# A nanobody interface on a bacterial peptidylprolyl isomerase

An arginine on a loop of the target, a peptidylprolyl isomerase from Alphaproteobacteria, met three side chains of the starting nanobody at once: two tyrosines and an aspartate. Around it lay a site built mostly of loops, with a mixture of charged and hydrophobic residues. All structures and binding effects described here were computed, and none was measured.

Target sequence: MKARFQTECGEFEIRLFLKEAPRTAGYFRDLISKGALDGSFFFRIVGSENASMRKENPIEVIQGGLREEDAQPVAPIAHEPTSQTGLSHKKWTLSTARHGAGETFGSFFICMRDEPELDYGGKRHPDGLGFAAFGEVVSGFETVNRIYERREAEEFLKNQIVITRCALV

Starting nanobody (VHH) sequence: QVQLQESGGGLVQAGGSLRLSCAVSGITVSYAEIYWYRQAPGKQRELVAIIYSDGYTEYADSAKGRFTISRDNTKNTVYLQMDNLKPEDTAVYYCNARSYRGEYWGQGTQVTVSS

Folding the sequences together gives this model.
Amino acid sequence: MKARFQTECGEFEIRLFLKEAPRTAGYFRDLISKGALDGSFFFRIVGSENASMRKENPIEVIQGGLREEDAQPVAPIAHEPTSQTGLSHKKWTLSTARHGAGETFGSFFICMRDEPELDYGGKRHPDGLGFAAFGEVVSGFETVNRIYERREAEEFLKNQIVITRCALV
Amino acid sequence: QVQLQESGGGLVQAGGSLRLSCAVSGITVSYAEIYWYRQAPGKQRELVAIIYSDGYTEYADSAKGRFTISRDNTKNTVYLQMDNLKPEDTAVYYCNARSYRGEYWGQGTQVTVSS
């Protein structure tokens, strides 16, 4: 199952891994089907040159989706680590932002390089359970690169990038 | 409206402990990076500790081994546990939040460590 993002930088499409990560990919499928990501933003971009004081296990990602005032899930969904799903964090992988395990909210990120420290047993998240990968970019890679090129001196964008529409296709 | 309110400061003898709280409203604390800073009279403000949105923590050299930053998401509150306090820890302690909405500061809480 695919979704199309329309952004002010252009369009891209993702595949949702509903078989491998049914809870996480299903959660985002349901948000997309309700139009919940329409008018959302990419609001944080992490690159090697703008990583803040967190120098150990740096990442390169673009992050977007729901912000807390846009409604986030009030109940956790069971965490789907990469050791369980068989997925891994490669360039173009979509994964969910989280606080603790299963505390998924409607914010996602796209890996701009291979990020093995985001997998189960990796060192990026302090609990060692990694992040729940749930999809991948399948078209519009130039658009995703253009979004990444909008990174600022700080990770949180002052000039957020609008997702004008996100729909299942 | 985002607001940060520090509490838990006070007077303590050297070697003692205090726990500072930063109560956050207007944003969810787990979406933010929360910093503790301190400023002694006549000195520049200095970083003490950071807790990132995913719970990763970092400390200034002066705080390592003595101070612990933590977060309670159900209370939307960040804490600074300060142990083995020294007179040179005397300062106003500020919490600072950075998020997609911007940067916010609390008003500070005074910590005084007597010798």
């Amino acid at each position: 199952m695919k979704a199309r993002f329309q952004t002010e930088c252009g369009e891209f499409e993702i595949r949702l891994f509903l078989k491998e990560a049914p809870r996480t990919a299903g959660y985002f499928r349901d948000l997309i089907s309700k139009g919940a990501l329409d008018g959302s933003f990419f609001f944080r971009i992490v690159g090697s040159e703008n990583a803040s004081m967190r120098k150990e296990n740096p990442i390169e990602v673009i992050q977007g989706g729901l912000r807390e005032e846009d409604a986030q899930p009030v109940a956790p969904i069971a965490h789907e680590p990469t050791s369980q799903t068989g997925l891994s964090h490669k360039k173009w992988t979509l994964s969910t932002a989280r606080h603790g395990a299963g505390e998924t909210f409607g914010s996602f990120f796209i890996c701009m390089r291979d990020e093995p420290e985001l997998d189960y047993g990796g060192k990026r998240h302090p609990d060692g359970l990694g992040f729940a990968a749930f999809g991948e970019v399948v078209s519009g890679f130039e658009t995703v690169n253009r979004i990444y090129e909008r990174r600022e001196a700080e990770e949180f964008l002052k000039n957020q990038i609008v997702i004008t529409r996100c729909a299942l296709v | 409206q985002v607001q940060l309110q520090e509490s838990g400061g006070g007077l303590v003898q050297a070697g003692g402990s205090l726990r500072l709280s930063c109560a956050v409203s207007g944003i969810t604390v787990s979406y933010a990076e929360i910093y503790w800073y301190r400023q002694a009279p006549g000195k520049q403000r200095e970083l003490v500790a950071i807790i990132y949105s995913d719970g990763y923590t970092e400390y200034a050299d002066s705080a390592k081994g003595r101070f612990t930053i933590s977060r309670d998401n159900t209370k939307n509150t960040v804490y600074l546990q300060m142990d083995n306090l020294k007179p040179e820890d005397t300062a106003v302690y500020y919490c600072n939040a950075r998020s997609y909405r911007g940067e916010y500061w609390g008003q500070g809480t005074q910590v005084t460590v007597s010798s």

Residues were numbered sequentially along each chain, without an antibody numbering scheme. The arginine was target R54, contacted from the binder's second complementarity-determining region (CDR2). CDR1 faced target E68, H99, F105, E155 and F156, while Y100 in CDR3 lay against target F43, R67, E68, E69 and F156. All substitutions were made in the binder, and each mutant was built from and compared with the best design so far, termed the working design.

## Contacts across the three binding loops

The first mutant combined I27K and S30H in CDR1 with E58D in CDR2, and ranked lower than the starting design. Binder I27 had rested against target E68, S30 had made a backbone hydrogen bond to target H99, and E58 had only grazed the target. The mutant could not be placed reliably, so its contacts were unknown and no single substitution could be blamed.

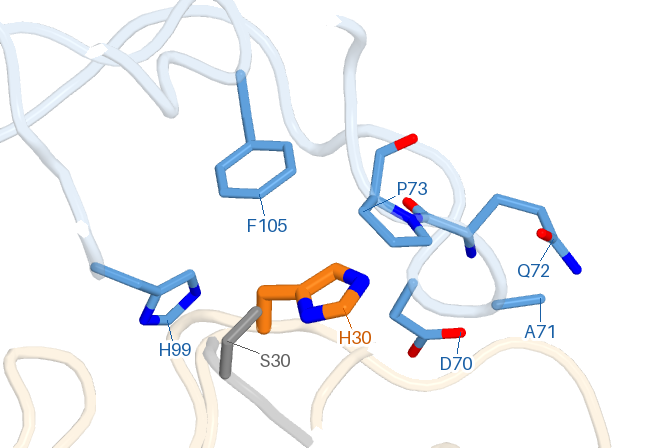
S30H near target A71, P73, H99 and F105, with the old side chain in gray, the new one in orange and target residues in blue. Here and below, any dashes link polar atoms that lie close in one sampled model; the text follows the consensus of the predictions, so the two can differ.

Together, I27P, Y56D and Y100I were predicted to destabilize the complex. They put a proline into CDR1 and removed two aromatic rings, one lying on target R54 and the other spanning target F43, R67 and F156. Lost packing or an altered loop shape could have been responsible, but no dependable binding geometry emerged. The starting design was retained.

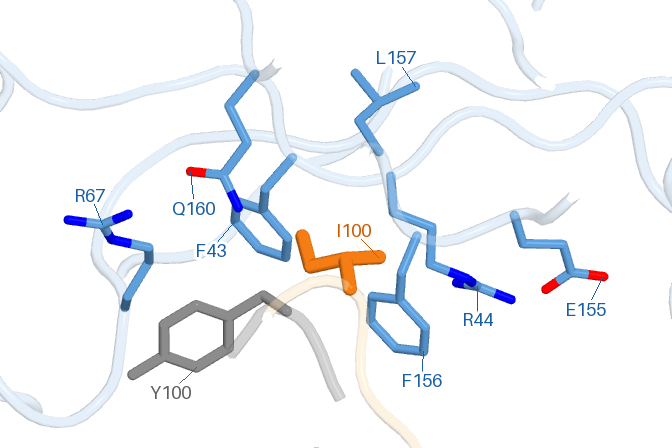
Y100I, laid onto the earlier design's pose, with target F43, R67, F156 and Q160.

The single CDR2 substitution I50Y was expected to enhance affinity. Isoleucine had simply packed against target M53, whereas tyrosine contacted both M53 and R54 and hydrogen-bonded to their backbone. Binder Y35 also gained contact with target M53, and binder D54 with target H125. The longer side chain and its hydroxyl appeared to suit the loop in this sequence context, and the mutant became the working design.

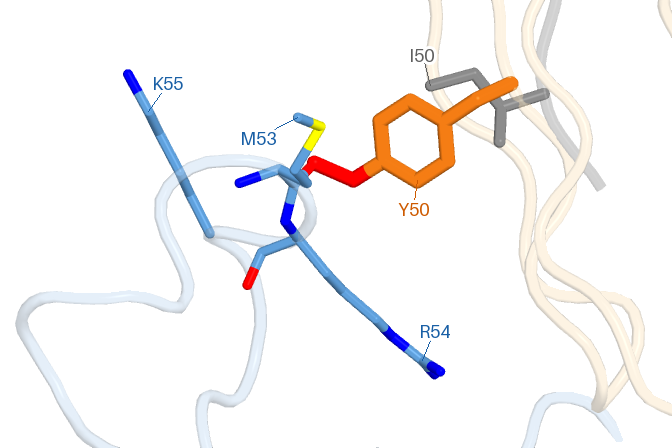
I50Y beside target M53, R54 and K55.

A mutant carrying E33Q, Y52D and Y100R, one substitution in each CDR, outperformed the working design in silico by a wide margin. Binder E33 had sat close to the like charge of target E155; glutamine hydrogen-bonded to that residue and kept the contact with target F156. Binder Y52 had packed on target R54 and hydrogen-bonded to target R44 and E155, whereas aspartate formed a salt bridge with R54.

At position 100, arginine preserved most of the tyrosine's packing and its backbone hydrogen bond to target Q160, but bonded to the backbone of target L66 in place of E69. Elsewhere, binder R101 reached target E68, while binder T28 and Y50 lost hydrogen bonds to target E68 and M53, respectively. Better charge complementarity was a plausible explanation, although the three contributions could not be separated. All three substitutions were carried forward.

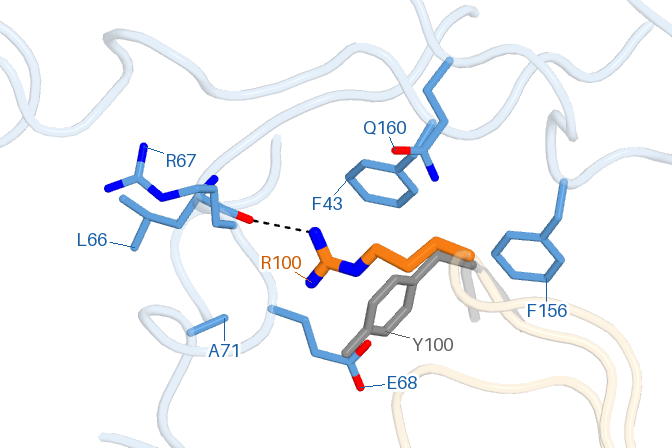
Y100R among target F43, L66, R67, E68, F156 and Q160.

Y56K, in CDR2, was predicted to destabilize the complex severely and was discarded. The tyrosine had lain against target R54, and no reliable pose was found without it. An aromatic ring can stack on an arginine, whereas lysine offers no flat face and brings a like charge, so either difference may have mattered.

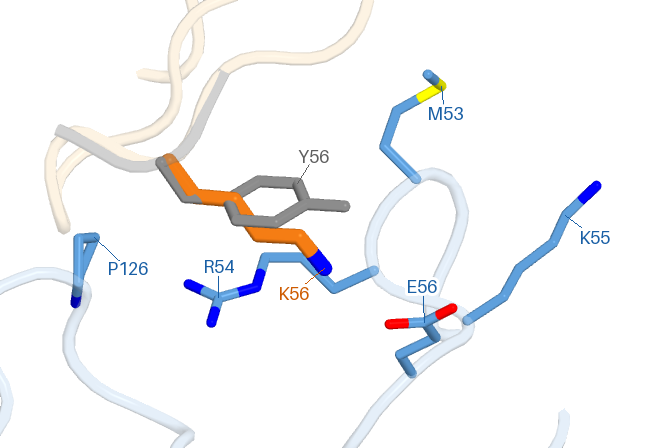
Y56K, laid onto the earlier design's pose, with target M53, R54, K55 and E56.

The combination of Q33S, Y56F and R100T ranked far lower and was not kept. It shortened the binder side chain that reached target E155, removed the hydroxyl from the ring on target R54, and replaced the long arginine against target F43 and F156 with a small, branched residue. With three changes and no trustworthy pose, the mutant did not establish whether phenylalanine alone would serve at position 56.

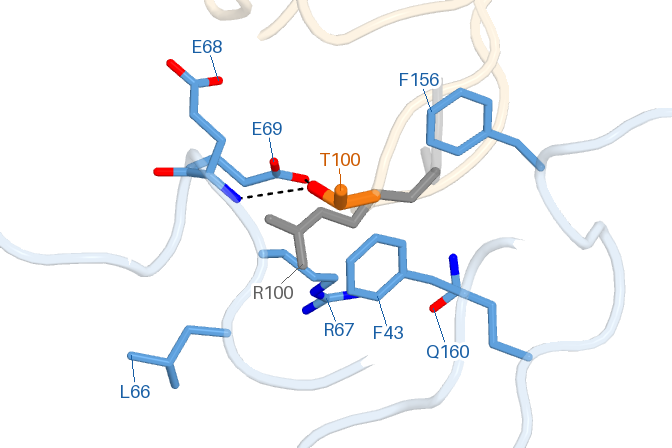
R100T with target F43, L66, R67, E68 and F156.

## CDR2 and the surrounding contacts

Y50H was expected to reduce affinity, and tyrosine was retained. Both side chains packed against target M53, so the contacts did not explain the difference. The more polar imidazole may have been a poorer partner for the hydrophobic methionine.

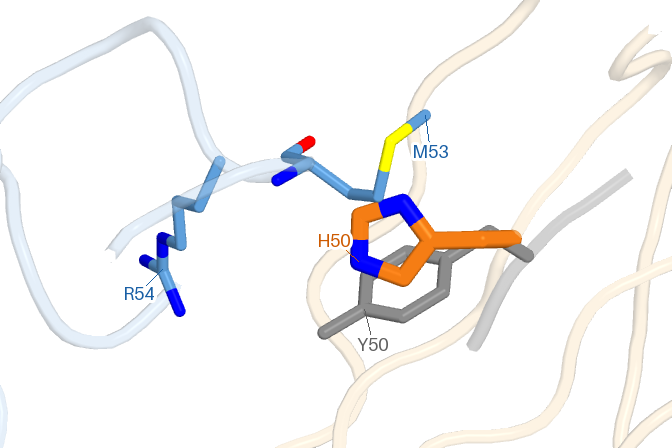
Y50H next to target M53 and R54.

With D54E, the ranking was essentially unchanged. Binder D54 had formed a salt bridge with target R54 and touched target H125 and P126. The longer glutamate bridged to both target R54 and R124 and packed against H125 and F131, while binder E58 gained contact with target K55. The extra ion pair brought no evident benefit, perhaps because surface charges are already well solvated, and the substitution was not adopted.

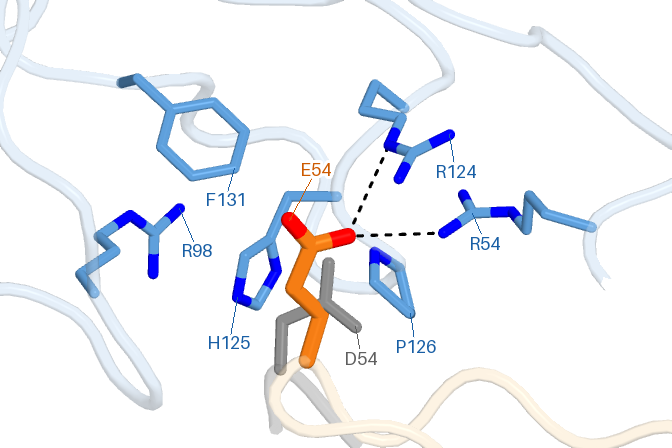
D54E among target R54, R124, H125, P126 and F131.

D54L was expected neither to help nor to hurt. Leucine gave up the salt bridge and instead packed against target R124, H125 and F131. Binder T28 regained a hydrogen bond to target E68, and binder Y56 bonded to the backbone of target K55 and touched target E56. These gains may have offset the lost ion pair in this background. Aspartate remained in the working design.

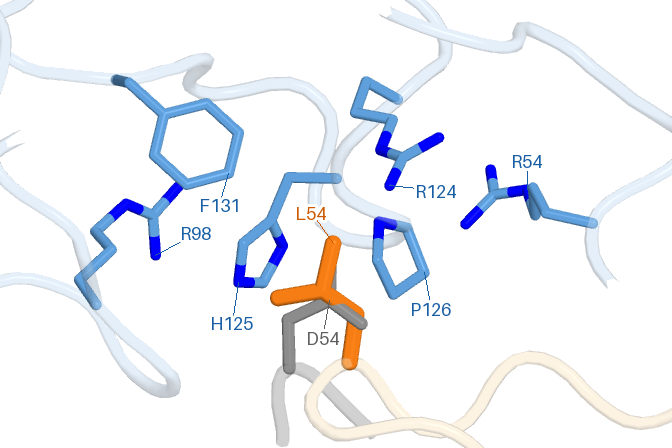
D54L among target R54, R124, H125, P126 and F131.

The reversion Y50I performed about as well as the working design in silico. Isoleucine still packed on target M53; binder Q33 and D52 gained contact with that methionine as framework residue L47 lost it. Tyrosine's earlier advantage had thus faded, possibly because it no longer hydrogen-bonded to the target backbone. Tyrosine was kept, but the three residues tried here suggested that hydrophobic contact mattered more than a ring as such.

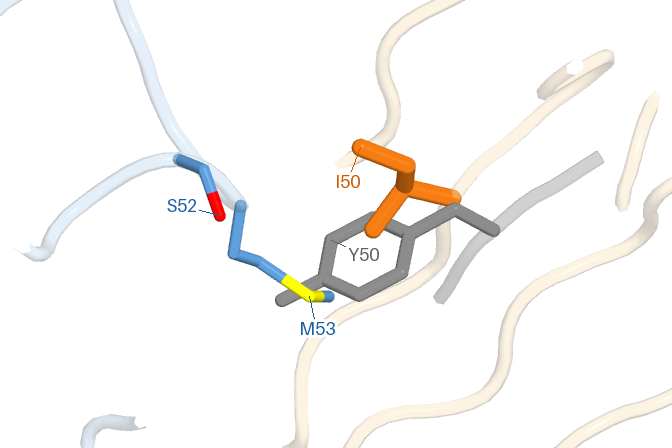
Y50I beside target S52 and M53.

In CDR3, R101Y had no appreciable predicted effect on stability and was set aside. Tyrosine packed against target E68, as arginine had, and added a hydrogen bond to its backbone, while binder R100 lost contact with that residue. Binder D54 switched its salt bridge from target R54 to R124, and binder Y56 bonded to the backbone of target K55 and E56. A positive charge therefore seemed dispensable at position 101.

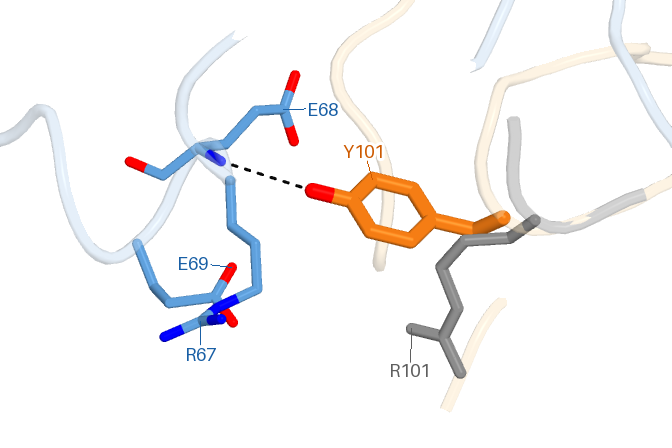
R101Y with target R67, E68 and E69.

The CDR2 mutant G55A ranked level with the working design. Glycine and alanine each only brushed target P126, so the added methyl group apparently had little to gain or disturb. Glycine stayed.

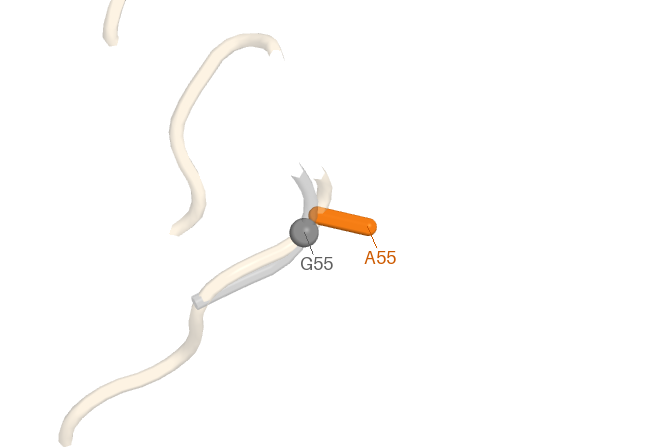
G55A, with no target residue close enough to be drawn.

## CDR1 and the charged contacts of the site

Y35E, in CDR1, left the expected affinity about the same and was not carried forward. Tyrosine had packed against target M53, whereas glutamate scarcely reached it, and binder S53 gained a backbone hydrogen bond to target H99. The methionine had other binder partners, which may have made this contact expendable.

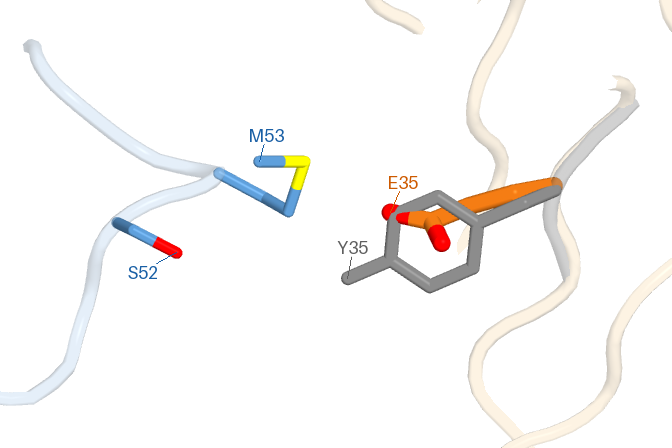
Y35E near target S52 and M53.

Y31R, also in CDR1, was predicted to stabilize the complex. Like tyrosine, arginine hydrogen-bonded to the backbone of target A71 and packed against H99 and F105, but it added a hydrogen bond to H99. Binder Y56 also engaged the backbone of target K55 and E56, and binder D54 lost its salt bridge with target R54. Similar shifts had accompanied R101Y without benefit, so the local bond to H99 was the likelier cause. This mutant became the working design.

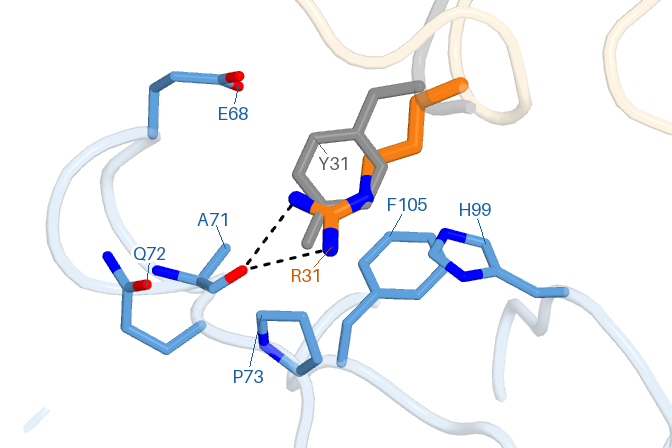
Y31R among target E68, A71, P73, H99 and F105.

The CDR3 charge reversal R100D was expected to reduce affinity sharply and was rejected. In the working design, the arginine formed a salt bridge with target E68 and a hydrogen bond to the backbone of target L66. Aspartate lost both, although it still touched target F43, R67 and F156 and bonded to the backbone of E68. Binder R31 also lost its bond to target A71, and binder R101 its contact with target E68, which binder T28 and R31 now engaged. A short acid beside a glutamate seemed a poor replacement for a long cation.

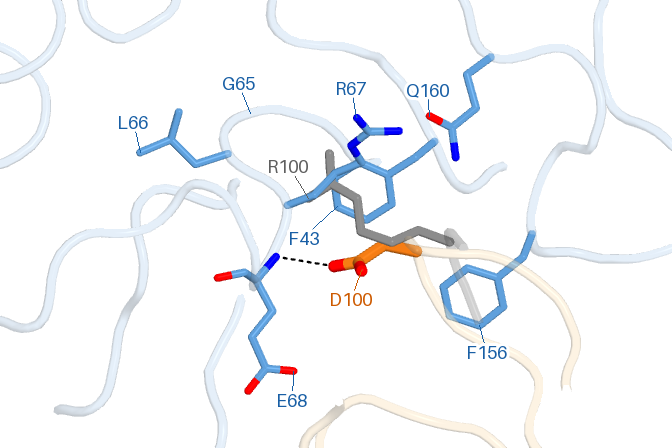
R100D with target F43, L66, R67, E68 and F156.

Y56E greatly underperformed in silico, and the working design stood. The tyrosine had packed against target R54 and E56 and hydrogen-bonded to the backbone of target K55 and E56; the mutant yielded no credible pose. Because lysine had also fared badly here, the loss of tyrosine's ring and hydroxyl was a better explanation than the sign of the charge.

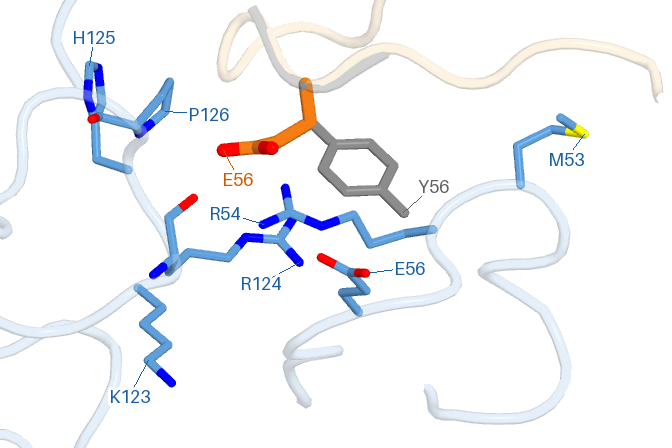
Y56E, laid onto the earlier design's pose, with target M53, R54, E56 and P126.

Reverting the CDR1 glutamine with Q33E was predicted to destabilize the complex strongly. Glutamine had hydrogen-bonded to target E155 and packed on F156, and the mutant could not be positioned with confidence. Glutamate has nearly the same shape but lacks the amide donor and would repel E155. This isolated change suggested that E33Q had contributed to the earlier gain, and glutamine was retained.

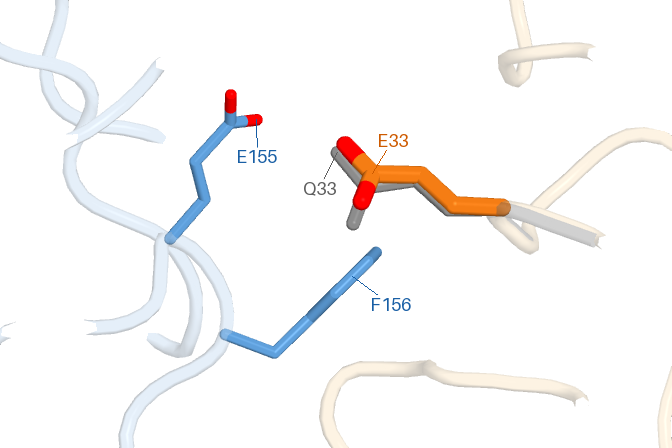
Q33E, laid onto the earlier design's pose, with target E155 and F156.

D54L, tested again in the background containing R31, ranked far lower and was discarded. The binder aspartate now paired with target R124 and touched H125, and its replacement gave no reliable pose. The same substitution had been neutral before, so tolerance at this position appeared to depend on the rest of the interface, for reasons the contacts left unclear.

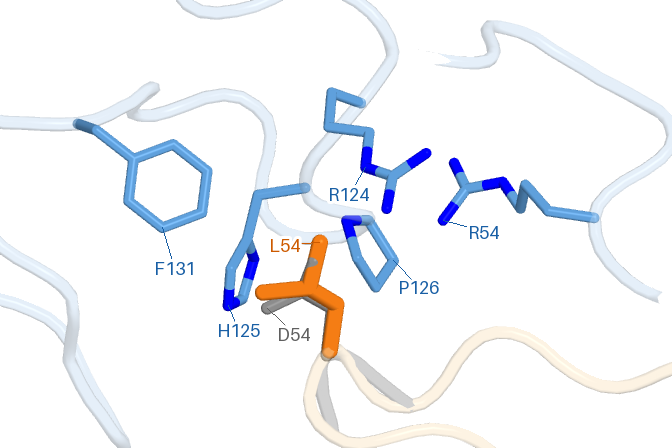
D54L, laid onto the earlier design's pose, with target R54, R124, H125 and F131.

## The interface as a whole

The best design carried Y31R, E33Q, I50Y, Y52D and Y100R. It ranked far higher than the starting nanobody, and its interface was modelled with confidence.

Final sequence: QVQLQESGGGLVQAGGSLRLSCAVSGITVSRAQIYWYRQAPGKQRELVAYIDSDGYTEYADSAKGRFTISRDNTKNTVYLQMDNLKPEDTAVYYCNARSRRGEYWGQGTQVTVSS

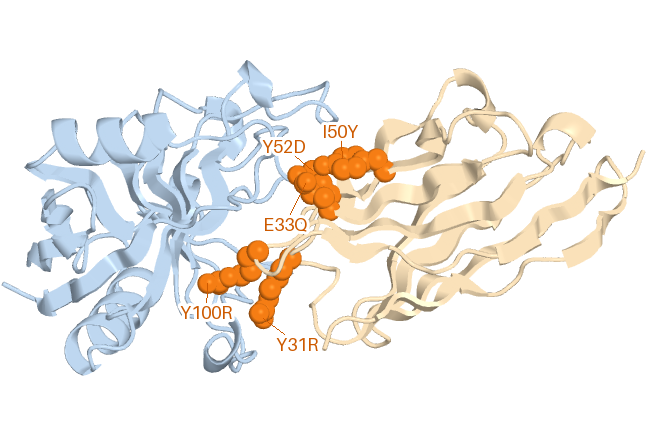
The final complex, with the target in pale blue, the binder in pale orange and side chains that differ from the start as orange spheres.

The predictions favored an interface resting on binder positions 33, 56 and 100. These called for a neutral hydrogen-bond donor, glutamine, facing target E155; a tyrosine along target R54, K55 and E56; and a long side chain, arginine, that packed against target F43 and F156 while pairing with E68. Arginine was also preferred at binder position 31, against target H99 and F105, and either tyrosine or isoleucine suited position 50 beside target M53. Binder D52 complemented target R54, although it was never tested alone, and an acid at binder position 54 was the safer choice near target R124.

Binder positions 35, 55 and 101 each tolerated the one substitution tried. What the predictions disfavored was an acid at binder position 33 or 100, a charged replacement for Y56, histidine at position 50 and, once R31 was present, leucine at position 54.